The binder, an antibody Fv, covers one face of a helix and the neighbouring loops on a sugar ABC transporter permease from unclassified Cyanobacteriota, possibly a single domain of that protein. This surface mixes charged side chains with aromatic and aliphatic ones. All structures and binding effects described here are inferred by computation, and none has been observed.

Target sequence: MKVTISLNDPDLSDEALQRYVEALVPQVKEVDGVEDATLVPFNQALAVAGMTPKSVGGFLIGAMQAEVNFENIGKLWNFLKDRLANKSLEAAFEAPDGRKFTGKANNQEDFEFLMQQAEEFFKA

Starting design: VH: QVQLVQSGAELKKPGASVKLSCKASGYTFTKYVISWVKQATGQGLEWIGEIIPALDITYYNEKFKGRATLTADKSTSTAYMELRSLRSEDSAVYFCARIGKITAMDIWGTGTTVTVSS VL: DIQMTQSPSSLSASVGDRVTITCKASDHIYNYLAWYQQKPGQAPRLLISGGNKLHTGVPSRFSGSGTGKDYTLTISSLQPEDFATYYCQQLYGISVTFGGGTKVEIK

Co-folded model of the target and the binder:
Amino acid sequence: MKVTISLNDPDLSDEALQRYVEALVPQVKEVDGVEDATLVPFNQALAVAGMTPKSVGGFLIGAMQAEVNFENIGKLWNFLKDRLANKSLEAAFEAPDGRKFTGKANNQEDFEFLMQQAEEFFKA
Amino acid sequence: QVQLVQSGAELKKPGASVKLSCKASGYTFTKYVISWVKQATGQGLEWIGEIIPALDITYYNEKFKGRATLTADKSTSTAYMELRSLRSEDSAVYFCARIGKITAMDIWGTGTTVTVSS
Amino acid sequence: DIQMTQSPSSLSASVGDRVTITCKASDHIYNYLAWYQQKPGQAPRLLISGGNKLHTGVPSRFSGSGTGKDYTLTISSLQPEDFATYYCQQLYGISVTFGGGTKVEIK
Repeated sequence: MKVTISLNDPDLSDEALQRYVEALVPQVKEVDGVEDATLVPFNQALAVAGMTPKSVGGFLIGAMQAEVNFENIGKLWNFLKDRLANKSLEAAFEAPDGRKFTGKANNQEDFEFLMQQAEEFFKA
Repeated sequence: QVQLVQSGAELKKPGASVKLSCKASGYTFTKYVISWVKQATGQGLEWIGEIIPALDITYYNEKFKGRATLTADKSTSTAYMELRSLRSEDSAVYFCARIGKITAMDIWGTGTTVTVSS
Repeated sequence: DIQMTQSPSSLSASVGDRVTITCKASDHIYNYLAWYQQKPGQAPRLLISGGNKLHTGVPSRFSGSGTGKDYTLTISSLQPEDFATYYCQQLYGISVTFGGGTKVEIK
């Protein structure tokens, strides 16, 4: 499953937001069940609803993506919840079968609800 | 005008600590990253670490992790670097710099010379 | 950590010469590359960001090029005030790394 997350924080410059996301990527790679994590290429970002058009070096500012086993997606969410507190975000999920789910979260409660909705959507 | 003003020169003995300051003016301090860079005499530039003041989040070069502590005071727009257990190889000029371009440090402080001698 | 190999370590050139300085990254850095100029006793000065974007107030004789791992700073017509040491720097990895520097001496 591919999970794409785009952060928005009006209290940060684009530079600070991108440094923060750059630092999250290797930490996300170490989460149990995450197979890969990267910055989001600009061309891929155009396919994900709600992403900002700003880019540098060919990457979308404030965005990352991870490849994760669906069984472990809760571990990824728990990790990100602790790091993304008080930030608004948009998330896109793409299952290997091509099913897609997208949503927004503006706080920790929205984040948990979004995770729950994604899990229900992808149940067989 | 956008500038970073650094504290004055320091003379220290081995084993001591030093705390350097970097006061920002002319921009919104909390929106940007402050980075710290070491330059020993006649040597190149070496990154120590950085702080995102709005988040109070720090990242360190592994070489300095455990000895360097980066902090910021948002009310005074001032970043600090503390370096503990000083050694002679810590004698250097220490710069602070703002990351104001996604790929670059666009504003540099004037540097603080630290001399560690027995 | 992404290592930056800068060459040459020093060079001598005449006023009016075209000078090129190269940096090679140990991994792809996607134009997260800056070039700095440092004169003796001074802080570094930003010349180029994003691999090829000229910083405000920097003379147009300075230019940057490259992609992936390989980047070049060019001074199209060397001036007496260009006597300095030049550094590349990557900001793609968590750890920021600099090239070893290139000392430019004017004959």

Numbering runs sequentially along each chain as shown, rather than by an antibody scheme. The prefixes H: and L: mark the binder's heavy and light chains, and target residues have no prefix. Each design is made from, and compared with, the best so far, called the parent.

Design 1 combines I to K at position H:99, K to R at position H:101 and G to D at position L:93. It is far less likely to bind, by the model. In the parent, H:I99 grazes E15 and R19, H:K101 grazes E15, and the backbone of L:G93 hydrogen-bonds to R19. The variant has no reliable placement on the target. A lysine near R19 could be repelled, but the edits cannot be separated.

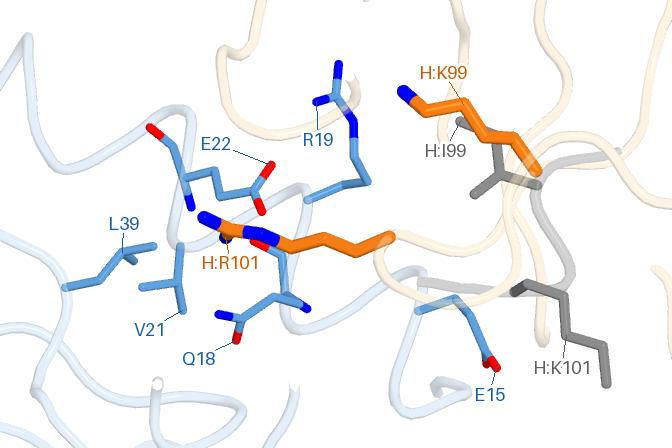
I to K at H:99 and K to R at H:101, overlaid on the parent's pose near E15, Q18, R19 and E22, with old side chains gray, new ones orange and target residues blue. Dashes in these pictures mark polar contacts in a single prediction; the text counts only contacts that most of the models share.

Design 2 changes V to Q at position L:96, and the modelled interaction gets much weaker. The valine, in CDR-L3, only brushes R19, yet with glutamine the model finds no dependable pose. A longer, polar side chain may disturb the loop that holds R19.

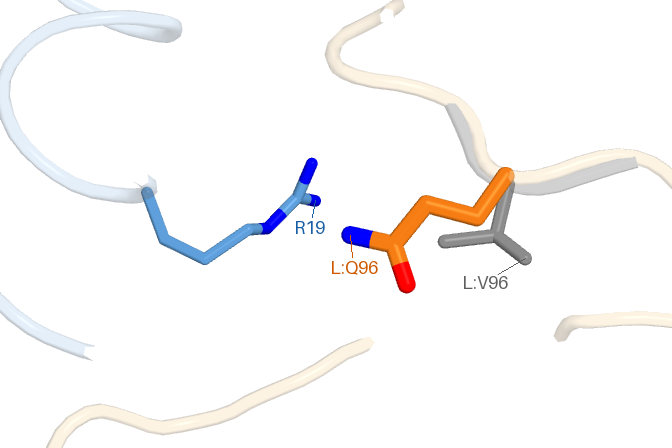
V to Q at L:96, overlaid on the parent's pose beside R19.

Design 3, with I to M at position H:52, is a far poorer predicted binder. The isoleucine in CDR-H2 lies against Y20, whereas the methionine variant cannot be positioned with confidence. Both residues are hydrophobic, which suggests that the compact, branched shape matters here.

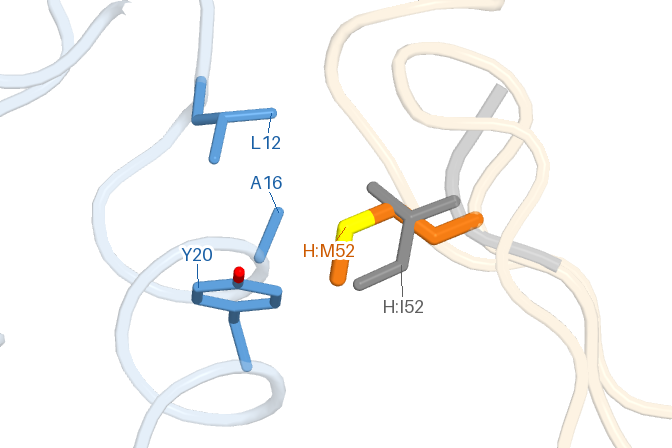
I to M at H:52, with L12, A16 and Y20.

In design 4, E to N at position H:50 is predicted to be very harmful. The glutamate forms a salt bridge with R19, and no well-defined complex remains after the edit. Asparagine is shorter and neutral, so it probably supplies neither the reach nor the charge that suits the arginine.

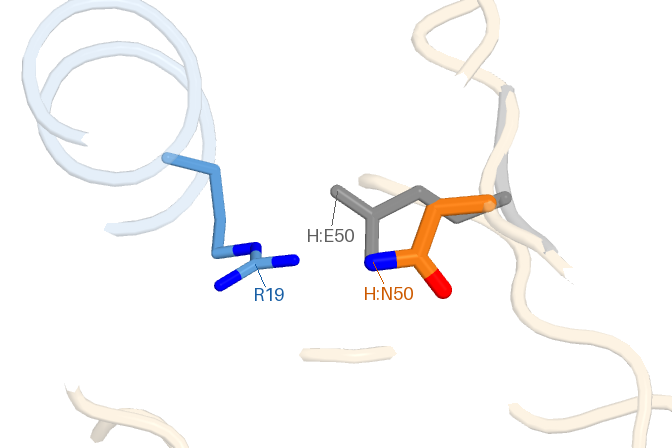
E to N at H:50, overlaid on the parent's pose beside R19.

Design 5 makes the edit G to S at position L:93 and is much less likely to bind, by the model. The glycine's backbone hydrogen bond to R19 gives way to an uncertain pose. Serine has the same backbone atoms, so the loop may need a conformation that only glycine adopts easily. This would also fit the aspartate in design 1.

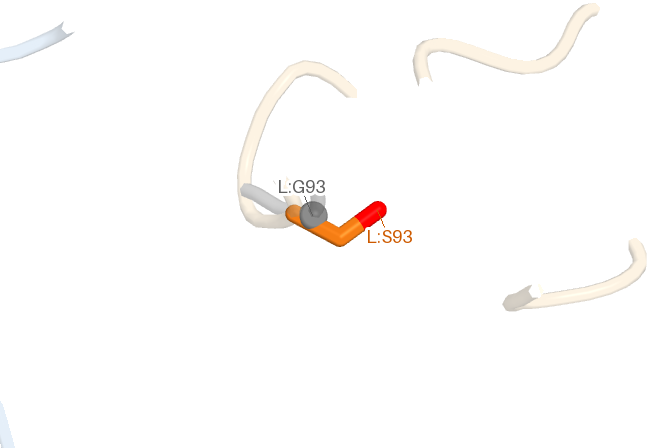
G to S at L:93, overlaid on the parent's pose, with no target residue near enough to draw.

Design 6 changes M to F at position H:105, and the modelled interaction gets stronger. Neither side chain makes lasting contact with the target. Elsewhere, H:I102 trades its packing against D14, E15 and I61 for a backbone hydrogen bond to E15, and L:Y32 gains contact with F59. The phenylalanine may act indirectly, by adjusting CDR-H3 from its base. This design becomes the parent.

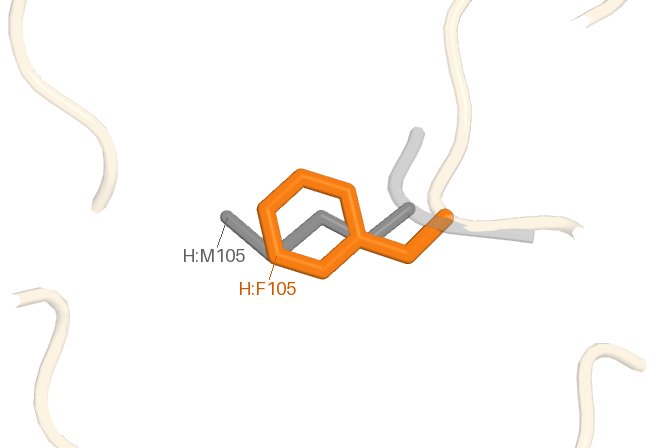
M to F at H:105, with no target residue near enough to draw.

Design 7 carries Y to D at position L:32 and is a much poorer predicted binder. The tyrosine in CDR-L1 rests on V56, G57 and F59, while the aspartate variant has no trustworthy pose. A short, charged side chain is probably a poor cover for this largely nonpolar loop, and nearby E22 may repel it.

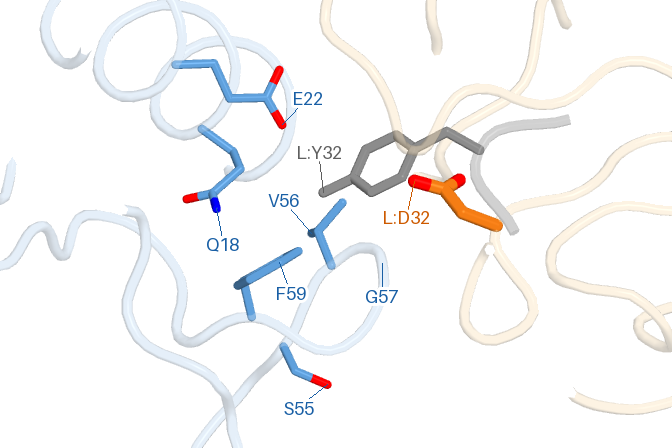
Y to D at L:32, with Q18, E22, V56, G57 and F59.

Design 8 combines I to M at position H:52, I to P at position H:57 and Y to F at position H:59. The modelled interaction gets far weaker. In the parent, H:I52 contacts Y20, H:I57 contacts Y20 and K87, and H:Y59 contacts A23. The variant cannot be reliably placed. The methionine edit could suffice to explain this, given design 3, so the effects of the other edits remain unknown.

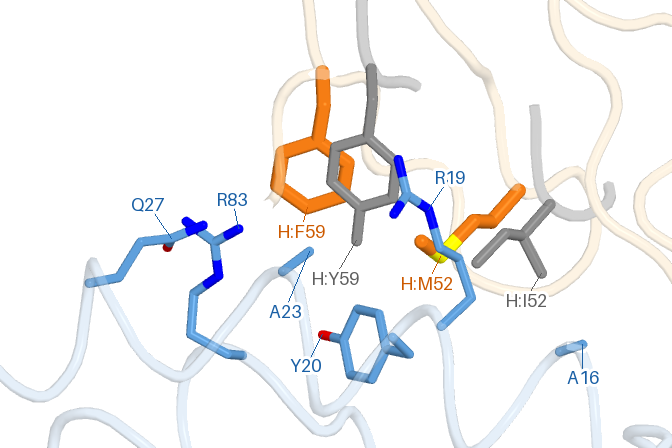
I to M at H:52 and Y to F at H:59, with A16, R19, Y20 and A23.

Design 9 combines K to H at position H:101, I to P at position H:102 and N to D at position L:31. It is a better predicted binder. Where the lysine only skims E15, the histidine packs against it and forms a hydrogen bond. The proline lacks the isoleucine's backbone hydrogen bond to E15 and lightly touches E15 and V56, though it may stiffen CDR-H3. Position L:31 stays marginal to V56. No single edit can be credited, and all three pass into the new parent.

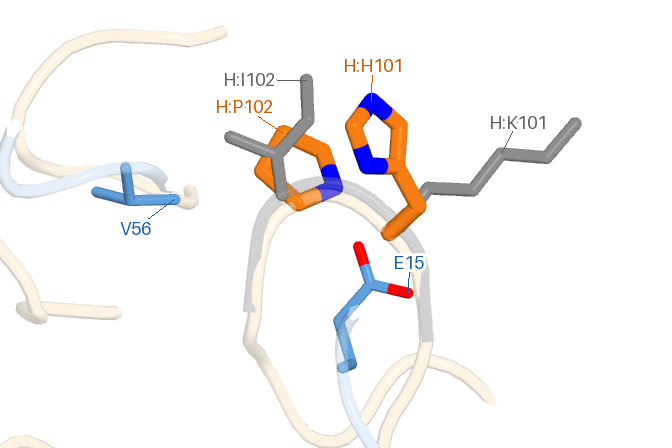
K to H at H:101 and I to P at H:102, with E15 and V56.

In design 10, I to E at position H:57 is predicted to be helpful. The glutamate keeps the isoleucine's packing against Y20 and K87 and adds salt bridges to R83 and K87. The backbone of nearby H:L55 also gains a hydrogen bond to K87. Glutamate appears to suit this site because its carbon chain can lie along the tyrosine while its carboxylate meets the basic residues. The edit is carried forward.

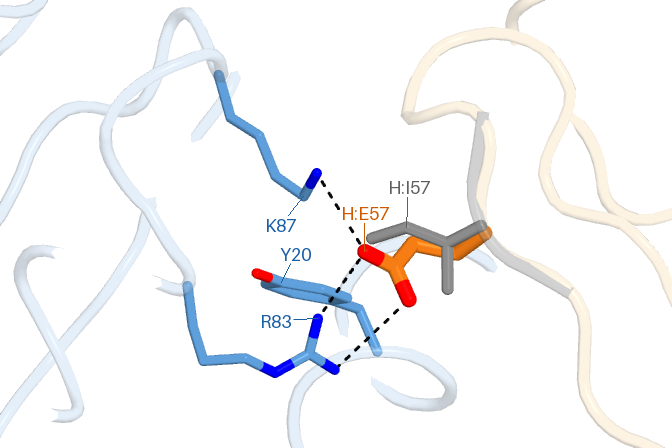
I to E at H:57, with Y20, R83 and K87.

Design 11 changes A to G at position H:54, an edit predicted to be harmless. Both residues make only glancing contact with L12, so the methyl group seems to contribute little. With no clear gain, the parent is kept.

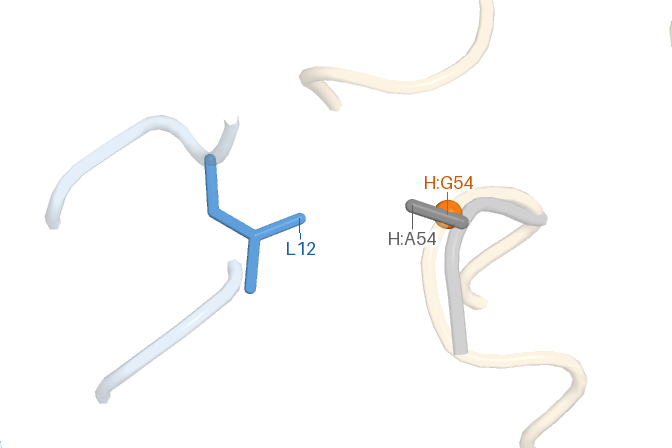
A to G at H:54, beside L12.

Design 12, with Y to I at position L:32, is about as likely to bind as the parent, by the model. The tyrosine, which in this parent hydrogen-bonds to E22 and lies on V56 and F59, gives way to an isoleucine against V56 and G57. L:Y30 picks up contact with G57, and H:I99 loses its packing on R19. Together with design 7, this suggests that nonpolar cover of the loop matters more than the hydrogen bond. The edit is not retained.

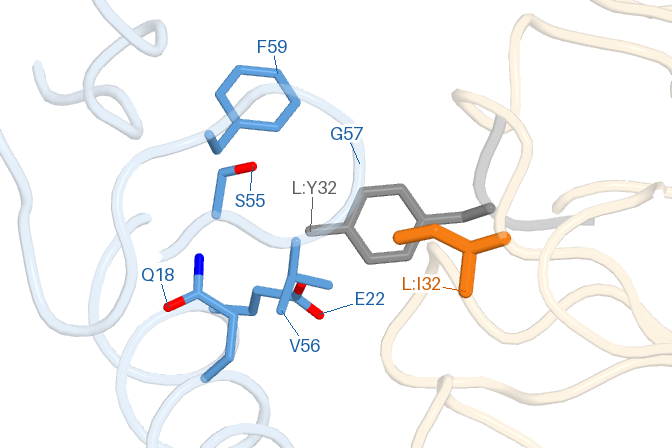
Y to I at L:32, with Q18, E22, V56, G57 and F59.

Design 13 changes H to Y at position H:101 and leaves the modelled interaction about the same. The histidine's hydrogen bond and packing with E15 shrink to a faint contact, while H:P102 settles against V56. Either the new packing compensates, or the bond to E15 is worth little. The parent keeps its histidine.

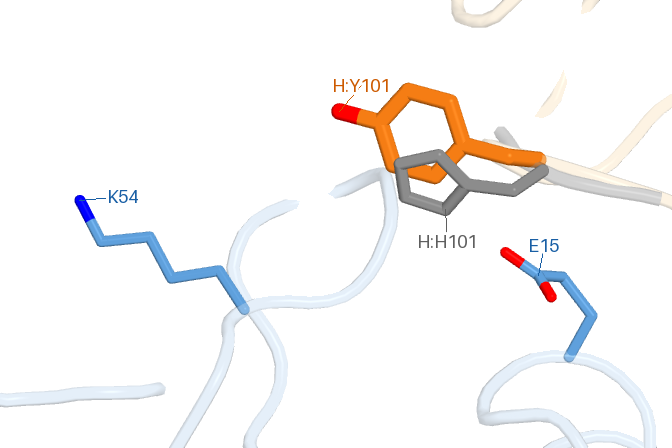
H to Y at H:101, with E15 and K54.

In design 14, E to L at position H:57 is predicted to be harmful. Leucine still lies on Y20, but the salt bridges to R83 and K87 disappear, as does the packing on K87. H:L55 also loses its hold on K87, and a new hydrogen bond from H:K31 to the backbone of P10 does not make up the difference. As in design 10, the acidic residue outperforms a hydrophobic one, so the parent stands.

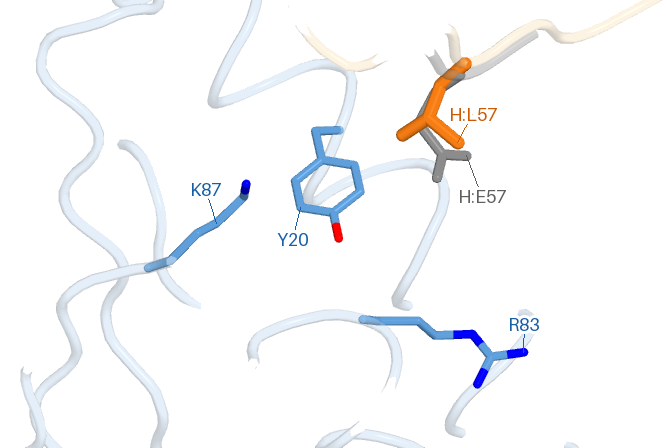
E to L at H:57, with Y20, R83 and K87.

Design 15 combines K to S at position H:31, E to T at position H:57 and Y to W at position L:32. It is a far poorer predicted binder. The serine preserves the backbone hydrogen bonds to S13 and swaps packing on L12 for a hydrogen bond to the backbone of D11. The threonine contacts only Y20, giving up R83 and K87. The tryptophan lies on Q18, V56 and G57, without the tyrosine's contacts to E22 and F59. The lost salt bridges probably contribute, as in design 14, but the share of each edit is unresolved.

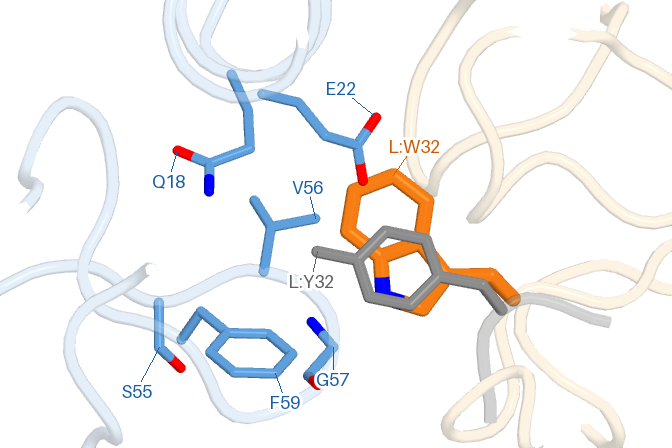
Y to W at L:32, with Q18, E22, V56, G57 and F59.

The best design overall is design 10, which carries H:E57, H:H101, H:P102, H:F105 and L:D31. It is a far better predicted binder than the starting design, and its interface is modelled with confidence.

Final design: VH: QVQLVQSGAELKKPGASVKLSCKASGYTFTKYVISWVKQATGQGLEWIGEIIPALDETYYNEKFKGRATLTADKSTSTAYMELRSLRSEDSAVYFCARIGHPTAFDIWGTGTTVTVSS VL: DIQMTQSPSSLSASVGDRVTITCKASDHIYDYLAWYQQKPGQAPRLLISGGNKLHTGVPSRFSGSGTGKDYTLTISSLQPEDFATYYCQQLYGISVTFGGGTKVEIK

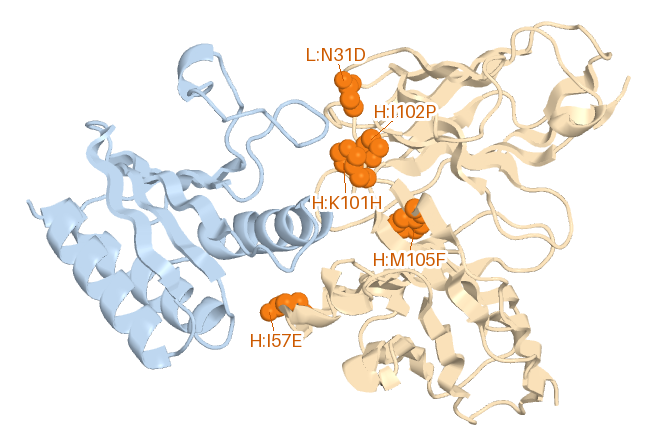
The final complex, with the target pale blue, the binder pale orange and side chains that differ from the start as orange spheres.

Against this target, the predictions favor a binder built around R19 and Y20. R19 is best served by glutamate at H:50 and backbone hydrogen bonds from CDR-L3, with glycine at L:93 and valine at L:96. Y20 is best matched by branched isoleucine at H:52, alongside a glutamate at H:57 that reaches R83 and K87. The loop from V56 to F59 calls for nonpolar cover at L:32, where tyrosine and isoleucine serve about equally. The backbone of H:31 holds S13, and phenylalanine is preferred to methionine at H:105, away from the interface. Positions H:54 and H:101 tolerate some change.

The predictions argue against removing the negative charge at H:50 or H:57, adding a side chain at L:93, placing methionine at H:52, or putting glutamine at L:96 or aspartate at L:32.